The antibody Fv in this tutorial covers a largely helical surface of the ribonuclease VapC, where arginines and acidic residues lie among short loops and a few nonpolar side chains.

The target sequence is: MTRVCLDTSAYSNYRRGQPAVVDEIDRADWIGVPCVVLGEIWAGFMAGRRAERNVAELEEFLVDPVVEVLPIDREVARIYGEIVTDLRHKGRRLPTNDIWIAAAAARAGASVLTFDAHFLEVDRVGAHVLAP

The starting antibody is: VH: QVQLVQSGGGLVKPGGSLRLSCAASGFRIARQRVSWIRQAPGKGLEWVSDIRGYRGIIEYADFVKGRLTISRDNVKNSMYLHMNSLRVEDTAVYYCARFRGEANVWGQGTLVTVSA VL: EIVMTQSPGTLSLSPGETATLSCRASQMLDDDYLAWYQQRRGQAPRLLIYGASDRSTDTPDRFRGSGSGTDFILTISRLEPEDFAVYYCQYDDGSALTFGQGTKLEIK

Structure prediction before any mutation:
């Protein structure tokens, strides 16, 4: 049973049809989209003149039953704190949104599907890092 | 390996019917935009129809006018083109294709000949 | 609604030369959904360029897509014998797919 959470890079490359991420998403039995990722995707749309088509494509992706938008709840917040603490002990730093993405994935029992090797620093969650 | 394998086709008289099949392997057809494209002998590529996404949104080219109907069976991982009231001008090689940026893939083509 | 016009209809060149193929749209396009295809005789079309300028993995670096908006160019440098084929531009407007009528690149 393959369960993956997407970061923003994974969604962007999926939209463009990068074969590796298309294959991974096609194999997944469950796909999590952290709300932080959704926020980043929306911010990108509002900067361009293609907003209507981009919104329609995102909405089509989100209505798939295997796709679930993941909120930040109290348990995700607790896991976030654990990850921040673990990273401090290792002397590592990640962008704040990446930590929230990792926490949401951990809460959901899923790995992070990404093009960013940053996620390999997070012991609490598995990461599948794709090459461009 | 990602493939689209086509079957069906053949010779049929005007007014006749055929069903073309397009079987996907290596990916789930339900999540993709999969289309029928045709090419009459010596002519260019012409989009016929597609079905896309989980909701199965269907679009047809204007010339179809209800004579050609696309369908998808997600369990068999296959797409079909149901062709009715065929005319001589429907004679073409029919391709199925997934249109997905670099992940684009085409079937091998199926010849449909409509002649008296 | 969207009409894609390719020029020239036929282009006759020799190996080693550079081909320039044009695709003009009747309205402004989103470059992300503009593609170029090669079709060799007796074969299915294959993707060369997507997003107006990004080469598919199997596309040699002598193929270059450029242009934007309504005017798009496929440039093929150092023509090889296998490059003599028909080329199509294609646009996905979200509802329909539109192909240009094709440019035949033939050996002089």
């Amino acid at each position: 049973m393959t369960r993956v959470c997407l970061d923003t890079s994974a969604y962007s490359n999926y939209r463009r049809g990068q074969p590796a991420v298309v294959d991974e998403i096609d194999r997944a039995d469950w796909i999590g989209v952290p709300c932080v990722v959704l926020g980043e995707i929306w911010a990108g749309f509002m900067a361009g003149r293609r907003a209507e088509r981009n919104v329609a494509e995102l909405e089509e992706f989100l209505v798939d039953p295997v796709v679930e938008v993941l909120p930040i709840d109290r348990e995700v917040a607790r896991i976030y704190g654990e990850i921040v603490t673990d990273l401090r002990h290792k002397g590592r730093r990640l962008p704040t949104n990446d930590i929230w993405i990792a926490a949401a994935a951990a809460r959901a029992g899923a790995s992070v599907l990404t093009f960013d090797a940053h996620f390999l620093e997070v012991d609490r969650v598995g990461a599948h890092v794709l090459a461009p | 390996q990602v493939q689209l394998v086509q079957s069906g086709g053949g010779l049929v008289k005007p007014g006749g019917s055929l069903r073309l099949s397009c079987a996907a392997s290596g990916f789930r057809i339900a999540r993709q935009r999969v289309s029928w494209i045709r090419q009459a002998p010596g002519k260019g590529l012409e989009w016929v129809s597609d079905i896309r996404g989980y909701r199965g949104i269907i679009e047809y080219a204007d010339f179809v006018k209800g004579r050609l109907t696309i369908s998808r069976d997600n369990v068999k991982n296959s797409m079909y083109l149901h062709m009715n009231s065929l005319r001589v001008e429907d004679t073409a090689v029919y391709y199925c294709a997934r249109f997905r940026g670099e992940a684009n893939v085409w079937g091998q083509g199926t010849l449909v000949t409509v002649s008296a | 609604e969207i009409v894609m016009t390719q020029s020239p209809g036929t282009l006759s060149l020799s190996p080693g030369e550079t081909a320039t193929l044009s695709c003009r749209a009747s309205q402004m396009l989103d470059d992300d959904y503009l593609a170029w295809y090669q079709q060799r005789r007796g074969q299915a079309p294959r993707l060369l360029i997507y997003g107006a300028s990004d080469r598919s993995t199997d596309t040699p670096d002598r193929f270059r897509g450029s242009g934007s908006g309504t005017d798009f160019i496929l440039t093929i440098s150092r023509l090889e014998p296998e490059d003599f084929a028909v080329y199509y531009c294609q646009y996905d407007d979200g509802s329909a797919l539109t192909f240009g009528q094709g440019t035949k690149l033939e050996i002089k």

Residues are numbered sequentially along each chain, not by an antibody scheme. Every structure and binding outcome here is a computed prediction, and none has been measured in an experiment.

Can heavy-chain R55I with light-chain D54W be regarded as beneficial for engaging the target? No, the pair is predicted to be inconsequential. The isoleucine only grazes target V63, where the arginine packed, and the tryptophan gives up a salt bridge to target R16. Heavy-chain R52 gains one to target E60, which may offset the losses. The starting design remains the current lead.

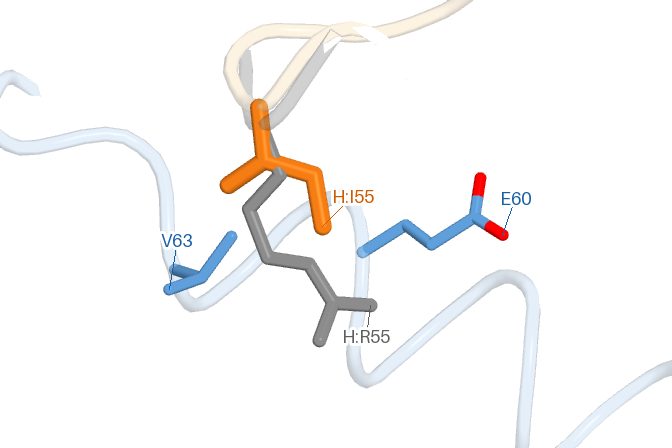
Heavy-chain R55I near target E60 and V63, with the old side chain gray, the new one orange and target residues blue. Only one of the repeated predictions is pictured each time, with dashes for its possible hydrogen bonds; the description keeps to bonds found in a majority of the models.

Does heavy-chain R31N help or harm binding? It harms predicted binding and is dropped. In the first heavy-chain loop, the arginine forms a salt bridge with target D64 and a hydrogen bond to the backbone of target I25. The shorter, neutral asparagine manages only a hydrogen bond to D64. Contacts also shift elsewhere, with heavy-chain R28 leaving target D29 for D64, so the cost may extend beyond the replaced residue.

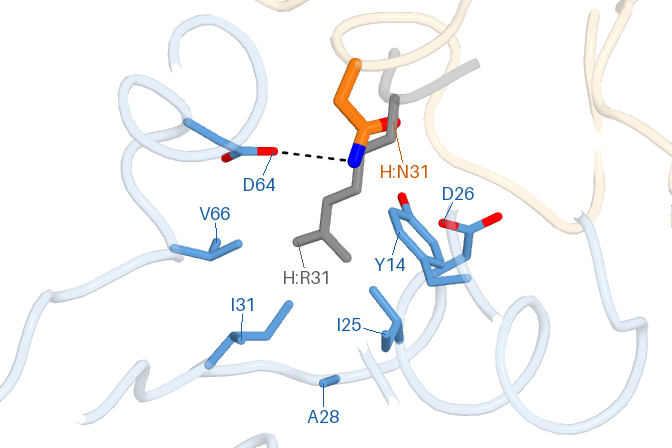
Heavy-chain R31N among target I25, D26, D64 and V66.

What binding outcome is expected of heavy-chain G53P relative to the current lead? Binding is predicted to improve, and this variant takes over. Proline rests against target E60, which glycine hardly reached, and neighboring heavy-chain R52 gains packing and a salt bridge with the same glutamate. The rigid ring may steady the loop enough to outweigh the light-chain salt bridges lost at target R16.

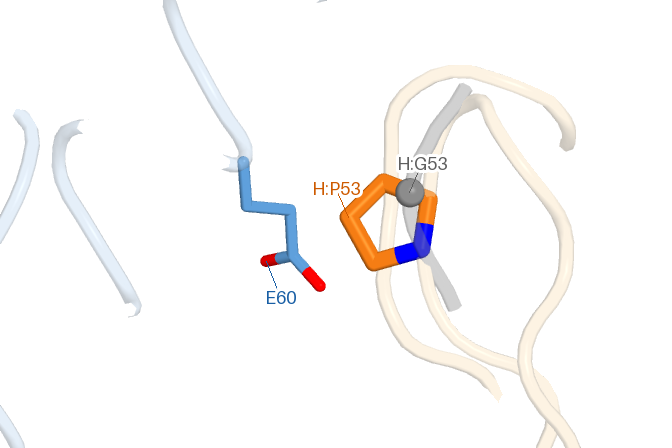
Heavy-chain G53P beside target E60.

Where does the variant with heavy-chain R100M and light-chain D93Q stand against the current lead? It is ahead in predicted binding, and both replacements are kept. Methionine gives up a hydrogen bond to the backbone of target Y14 but lies against both Y14 and V22, a patch plausibly suited to a nonpolar side chain. The glutamine, like the aspartate before it, only brushes target R53. Neither replacement can be credited alone.

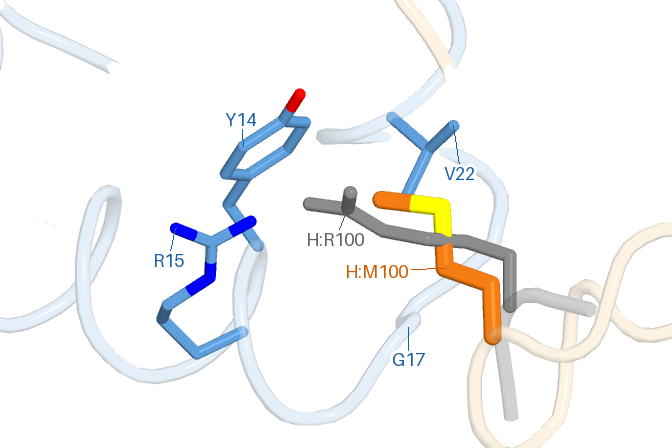
Heavy-chain R100M with target Y14, R15, G17 and V22.

Does the heavy-chain G101A variant retain less affinity than the current lead? Yes, it is predicted to retain less, so glycine stays. Both residues make only glancing contact with target R16 and G17, and the contacts do not explain the decline.

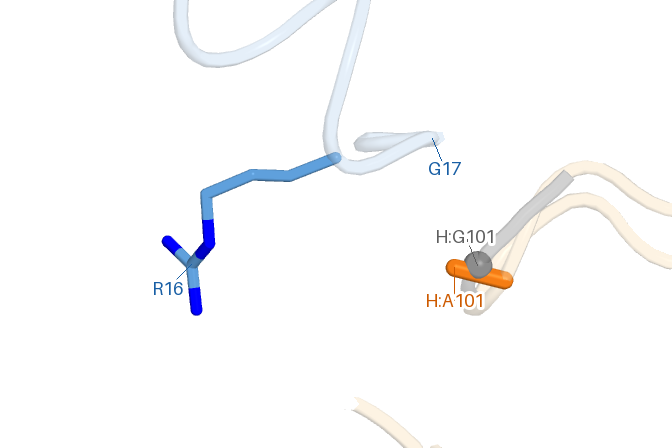
Heavy-chain G101A near target R16 and G17.

Is heavy-chain P53L/Y54L/A103F with light-chain Y33F beneficial for engaging the target? No, it is predicted to be severely detrimental and is discarded. In the current lead, these heavy-chain positions meet target E60, D64, G17 and V22, while the light-chain tyrosine lies against target R53. The variant cannot be placed reliably on the target, so its contacts are unknown and no single replacement can be blamed.

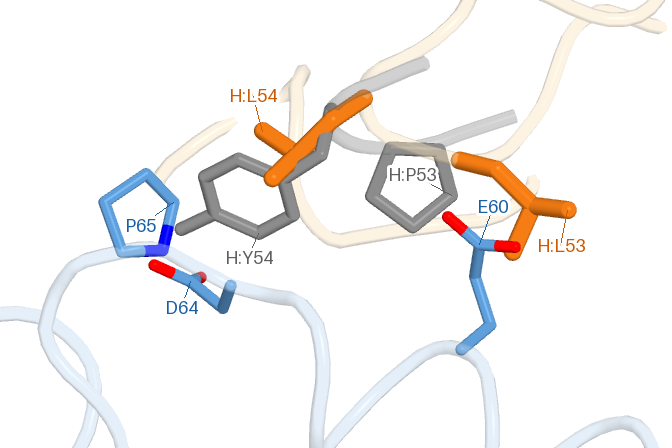
Heavy-chain P53L/Y54L with target E60, D64 and P65.

Does heavy-chain G26N/F27N/R28Q/R31G help or harm? It greatly harms predicted binding, and the current lead stands. The two arginines had bonded to the target backbone around D26 and paired with target D29 and D64, while the other two positions scarcely touched. Removing both arginines may dismantle that network, but the variant has no trustworthy modelled arrangement to confirm this.

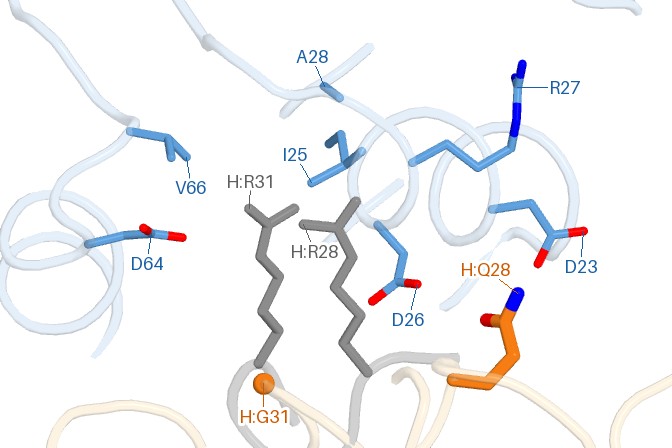
Heavy-chain R28Q/R31G, laid onto the earlier design's pose, near target I25, D26 and D64.

What should we expect from heavy-chain A103N? Predicted binding is impaired, so the variant is set aside. Alanine makes a backbone-to-backbone hydrogen bond with target G17 and nestles against target V22. Asparagine keeps only packing against G17, and heavy-chain E102 loses touch with target P19. With these neighbors, the larger polar residue seems to seat the loop less well.

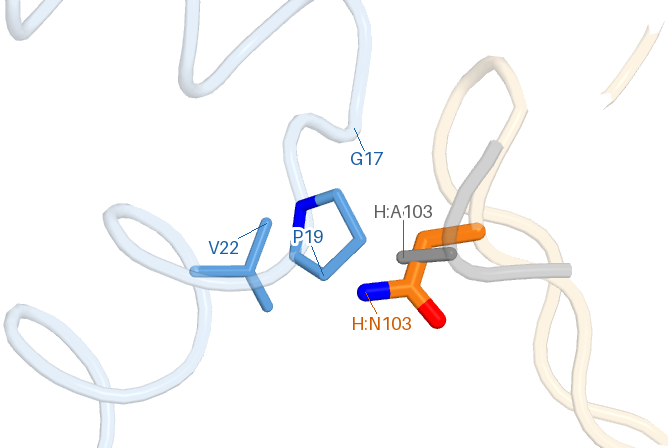
Heavy-chain A103N beside target G17, P19 and V22.

Where does heavy-chain G101I/E102M/A103N with light-chain G94F stand? It is ahead of the current lead in predicted binding, and all four replacements carry forward. Isoleucine packs against target R16. Methionine trades the glutamate's contact with target P19 for packing along target R16, G17 and Q18, and its backbone bonds to that of R16. Asparagine now hydrogen-bonds to the G17 backbone.

On the light chain, phenylalanine covers target R53, A56 and E57, where glycine offered almost nothing. The broader packing probably helps, since even charged side chains have carbon stretches to lean on. Notice that heavy-chain A103N, unfavorable alone, may either suit its new neighbors or be carried by them.

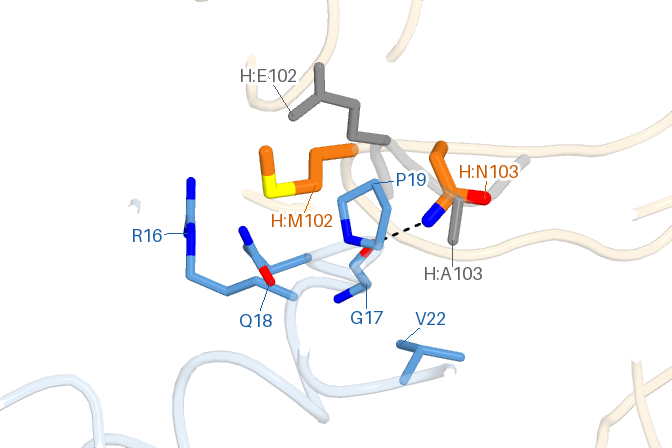
Heavy-chain E102M/A103N along target R16, G17, Q18 and P19.

Does the heavy-chain R33W/R55M variant retain less affinity than the current lead? Yes, its computed affinity is lower, and it is not kept. Tryptophan removes a positive charge near target R53 but finds no stable contact, while methionine preserves packing against target V63. Heavy-chain Y54 also loses its hydrogen bond to target D64. Relieving an apparent repulsion does not guarantee a gain.

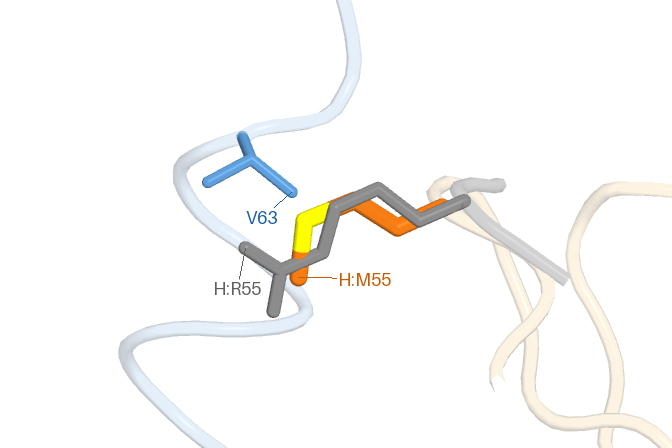
Heavy-chain R55M beside target V63.

Can heavy-chain R52E/Y54A with light-chain Q93E/F94L be regarded as beneficial? No, the set is detrimental to predicted binding and is dropped. Heavy-chain R52E turns a salt bridge with target E60 into a meeting of negative charges, a plausible cause. The alanine still touches target D64 but lacks tyrosine's hydrogen bond, and heavy-chain R31 loses its salt bridge there. Both light-chain positions keep much the same contacts.

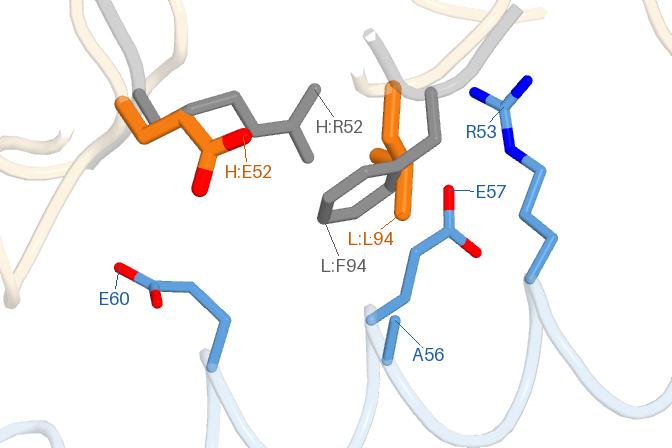
Light-chain F94L and heavy-chain R52E with target R53, A56, E57 and E60.

Does light-chain D32L help or harm binding? Neither, really, according to the prediction, so the current lead stays. Leucine loses the aspartate's salt bridge to target R50 but still lies against that arginine. This particular charge pair appears dispensable, perhaps because packing is enough.

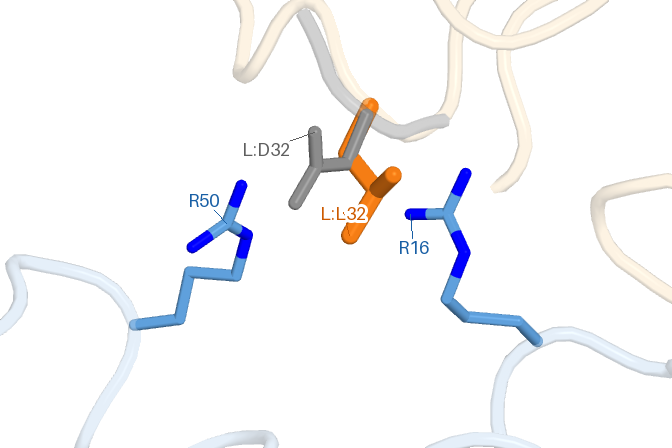
Light-chain D32L near target R16 and R50.

What is the expected outcome of heavy-chain Y54A/F99L? Predicted binding improves, making this variant the current lead. Alanine keeps contact with target D64 without the hydrogen bond, and neither phenylalanine nor leucine touches the target steadily. Heavy-chain Q32 gains a hydrogen bond to target Y14, and heavy-chain R28 gains one to the backbone of target R27, while heavy-chain R31 loses its salt bridge to D64. The smaller residues may let the loops settle differently, though their separate effects are unknown.

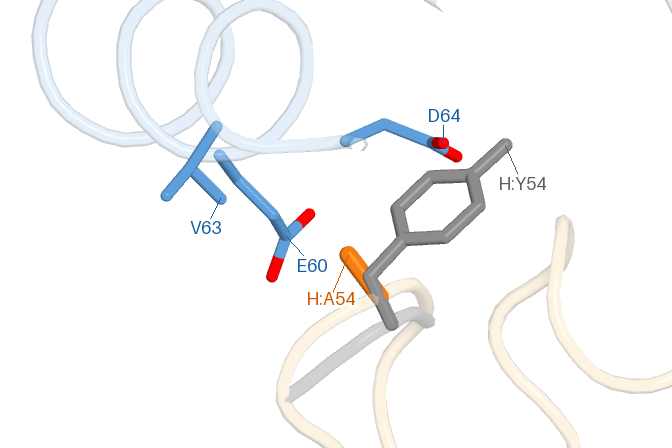
Heavy-chain Y54A with target E60, V63 and D64.

Where does heavy-chain R31I with light-chain D54E stand against the current lead? It is level in predicted binding and is not adopted. Isoleucine loses the hydrogen bonds to the backbone of target I25, D26 and A28, while the light-chain position had little contact to lose. Heavy-chain R28 moves from target D29 to D64 and V66, and heavy-chain F27 settles against target D26. The added packing may compensate, since a similar switch of salt bridge did not rescue heavy-chain R31N.

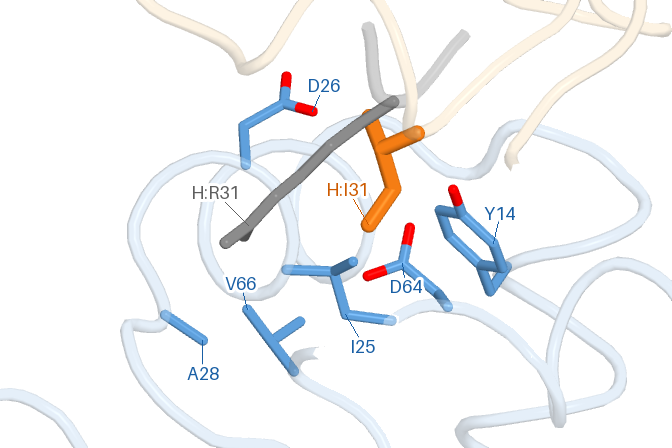
Heavy-chain R31I among target Y14, I25, D26 and D64.

Does the variant with heavy-chain F27N/P53V/I101W and light-chain F94E retain less affinity? Yes, it is predicted to retain far less and is rejected. Valine and tryptophan maintain contact with target E60 and R16, respectively, and asparagine adds a hydrogen bond to target D23. The glutamate, however, surrenders phenylalanine's packing across target R53, A56 and E57. That loss is a reasonable suspect, as is removal of the rigid proline, but neither is isolated.

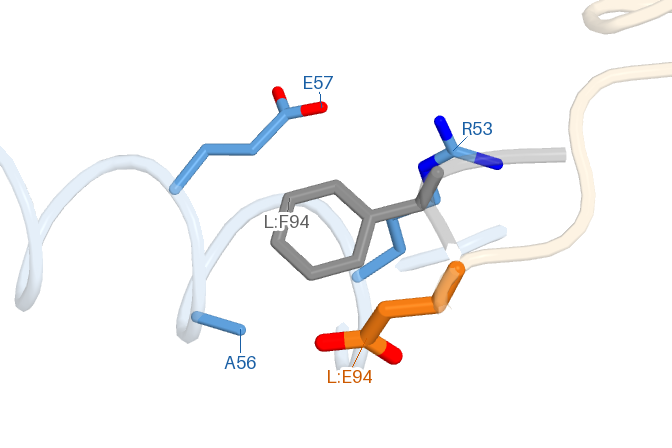
Light-chain F94E beside target R53, A56 and E57.

Is heavy-chain R52Y with light-chain D30K beneficial for engaging the target? No, it is strongly detrimental to predicted binding, and neither replacement is kept. Tyrosine loses the arginine's packing and salt bridge with target E60. Lysine replaces a contact with target R50 by a positive charge near target R49. Both changes plausibly spoil the charge match, and other heavy-chain contacts with target E60 and G17 disappear too.

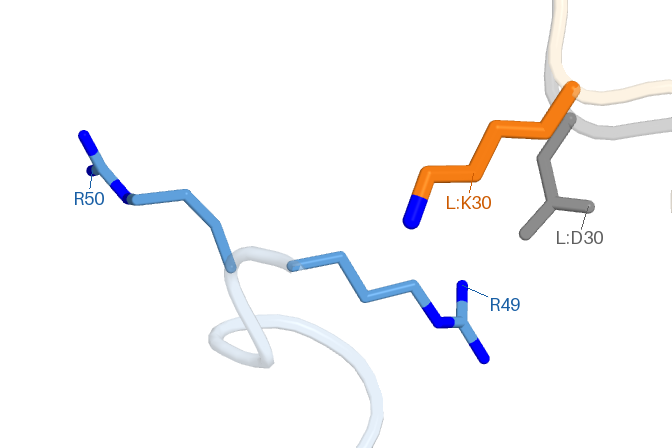
Light-chain D30K near target R49 and R50.

Does heavy-chain Q32V/I101E help or harm? It harms predicted binding, leaving the current lead in place. Valine cannot make glutamine's hydrogen bond to target Y14. Glutamate keeps the packing against target R16 and adds a salt bridge, and light-chain D30 and D32 both pair with target R50. The lost hydrogen bond, or the cost of stripping water from a charge, may outweigh those gains.

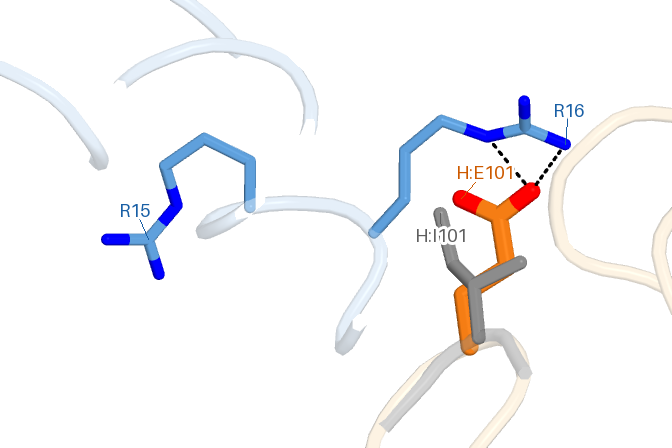
Heavy-chain I101E beside target R15 and R16.

The best design overall carries heavy-chain G53P/Y54A/F99L/R100M/G101I/E102M/A103N and light-chain D93Q/G94F. It is predicted to bind far better than the starting antibody, and its interface is modelled with confidence.

Its sequence is: VH: QVQLVQSGGGLVKPGGSLRLSCAASGFRIARQRVSWIRQAPGKGLEWVSDIRPARGIIEYADFVKGRLTISRDNVKNSMYLHMNSLRVEDTAVYYCARLMIMNNVWGQGTLVTVSA VL: EIVMTQSPGTLSLSPGETATLSCRASQMLDDDYLAWYQQRRGQAPRLLIYGASDRSTDTPDRFRGSGSGTDFILTISRLEPEDFAVYYCQYDQFSALTFGQGTKLEIK

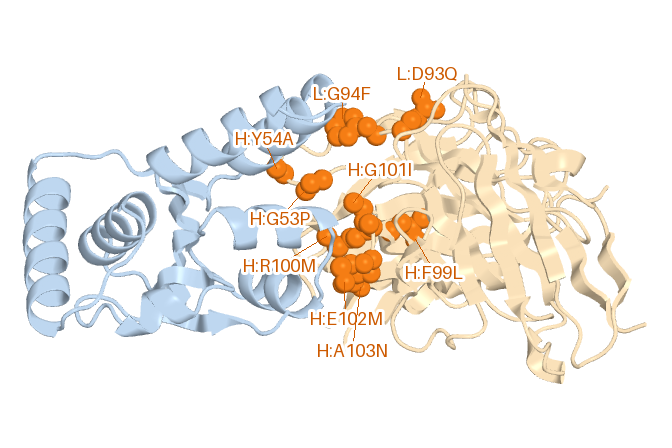
The whole final complex, with the target pale blue, the binder pale orange and side chains that differ from the start as orange spheres.

For this target, the predictions favor nonpolar side chains at heavy-chain 100 to 102, lying along target R16 to Q18 and V22, and a large hydrophobic residue at light-chain 94, covering target R53, A56 and E57. They also favor alanine at heavy-chain 54 together with leucine at 99. These preferences emerge from combined replacements, whereas proline at heavy-chain 53, against target E60, is supported on its own.

Around that packing, the favored design keeps heavy-chain R52 paired with target E60, heavy-chain Q32 hydrogen-bonded to target Y14, and light-chain D92 paired with target R53, though that aspartate is never varied. Heavy-chain R28 and R31 hold the target backbone around D26, with R31 replaceable in at least one setting.

The predictions argue against combinations that remove heavy-chain R52, strip out both heavy-chain R28 and R31, or put a positive charge at light-chain 30 or a negative one at light-chain 94. They do not reliably reward extra salt bridges, and instead favor close nonpolar packing with the main polar contacts left in place.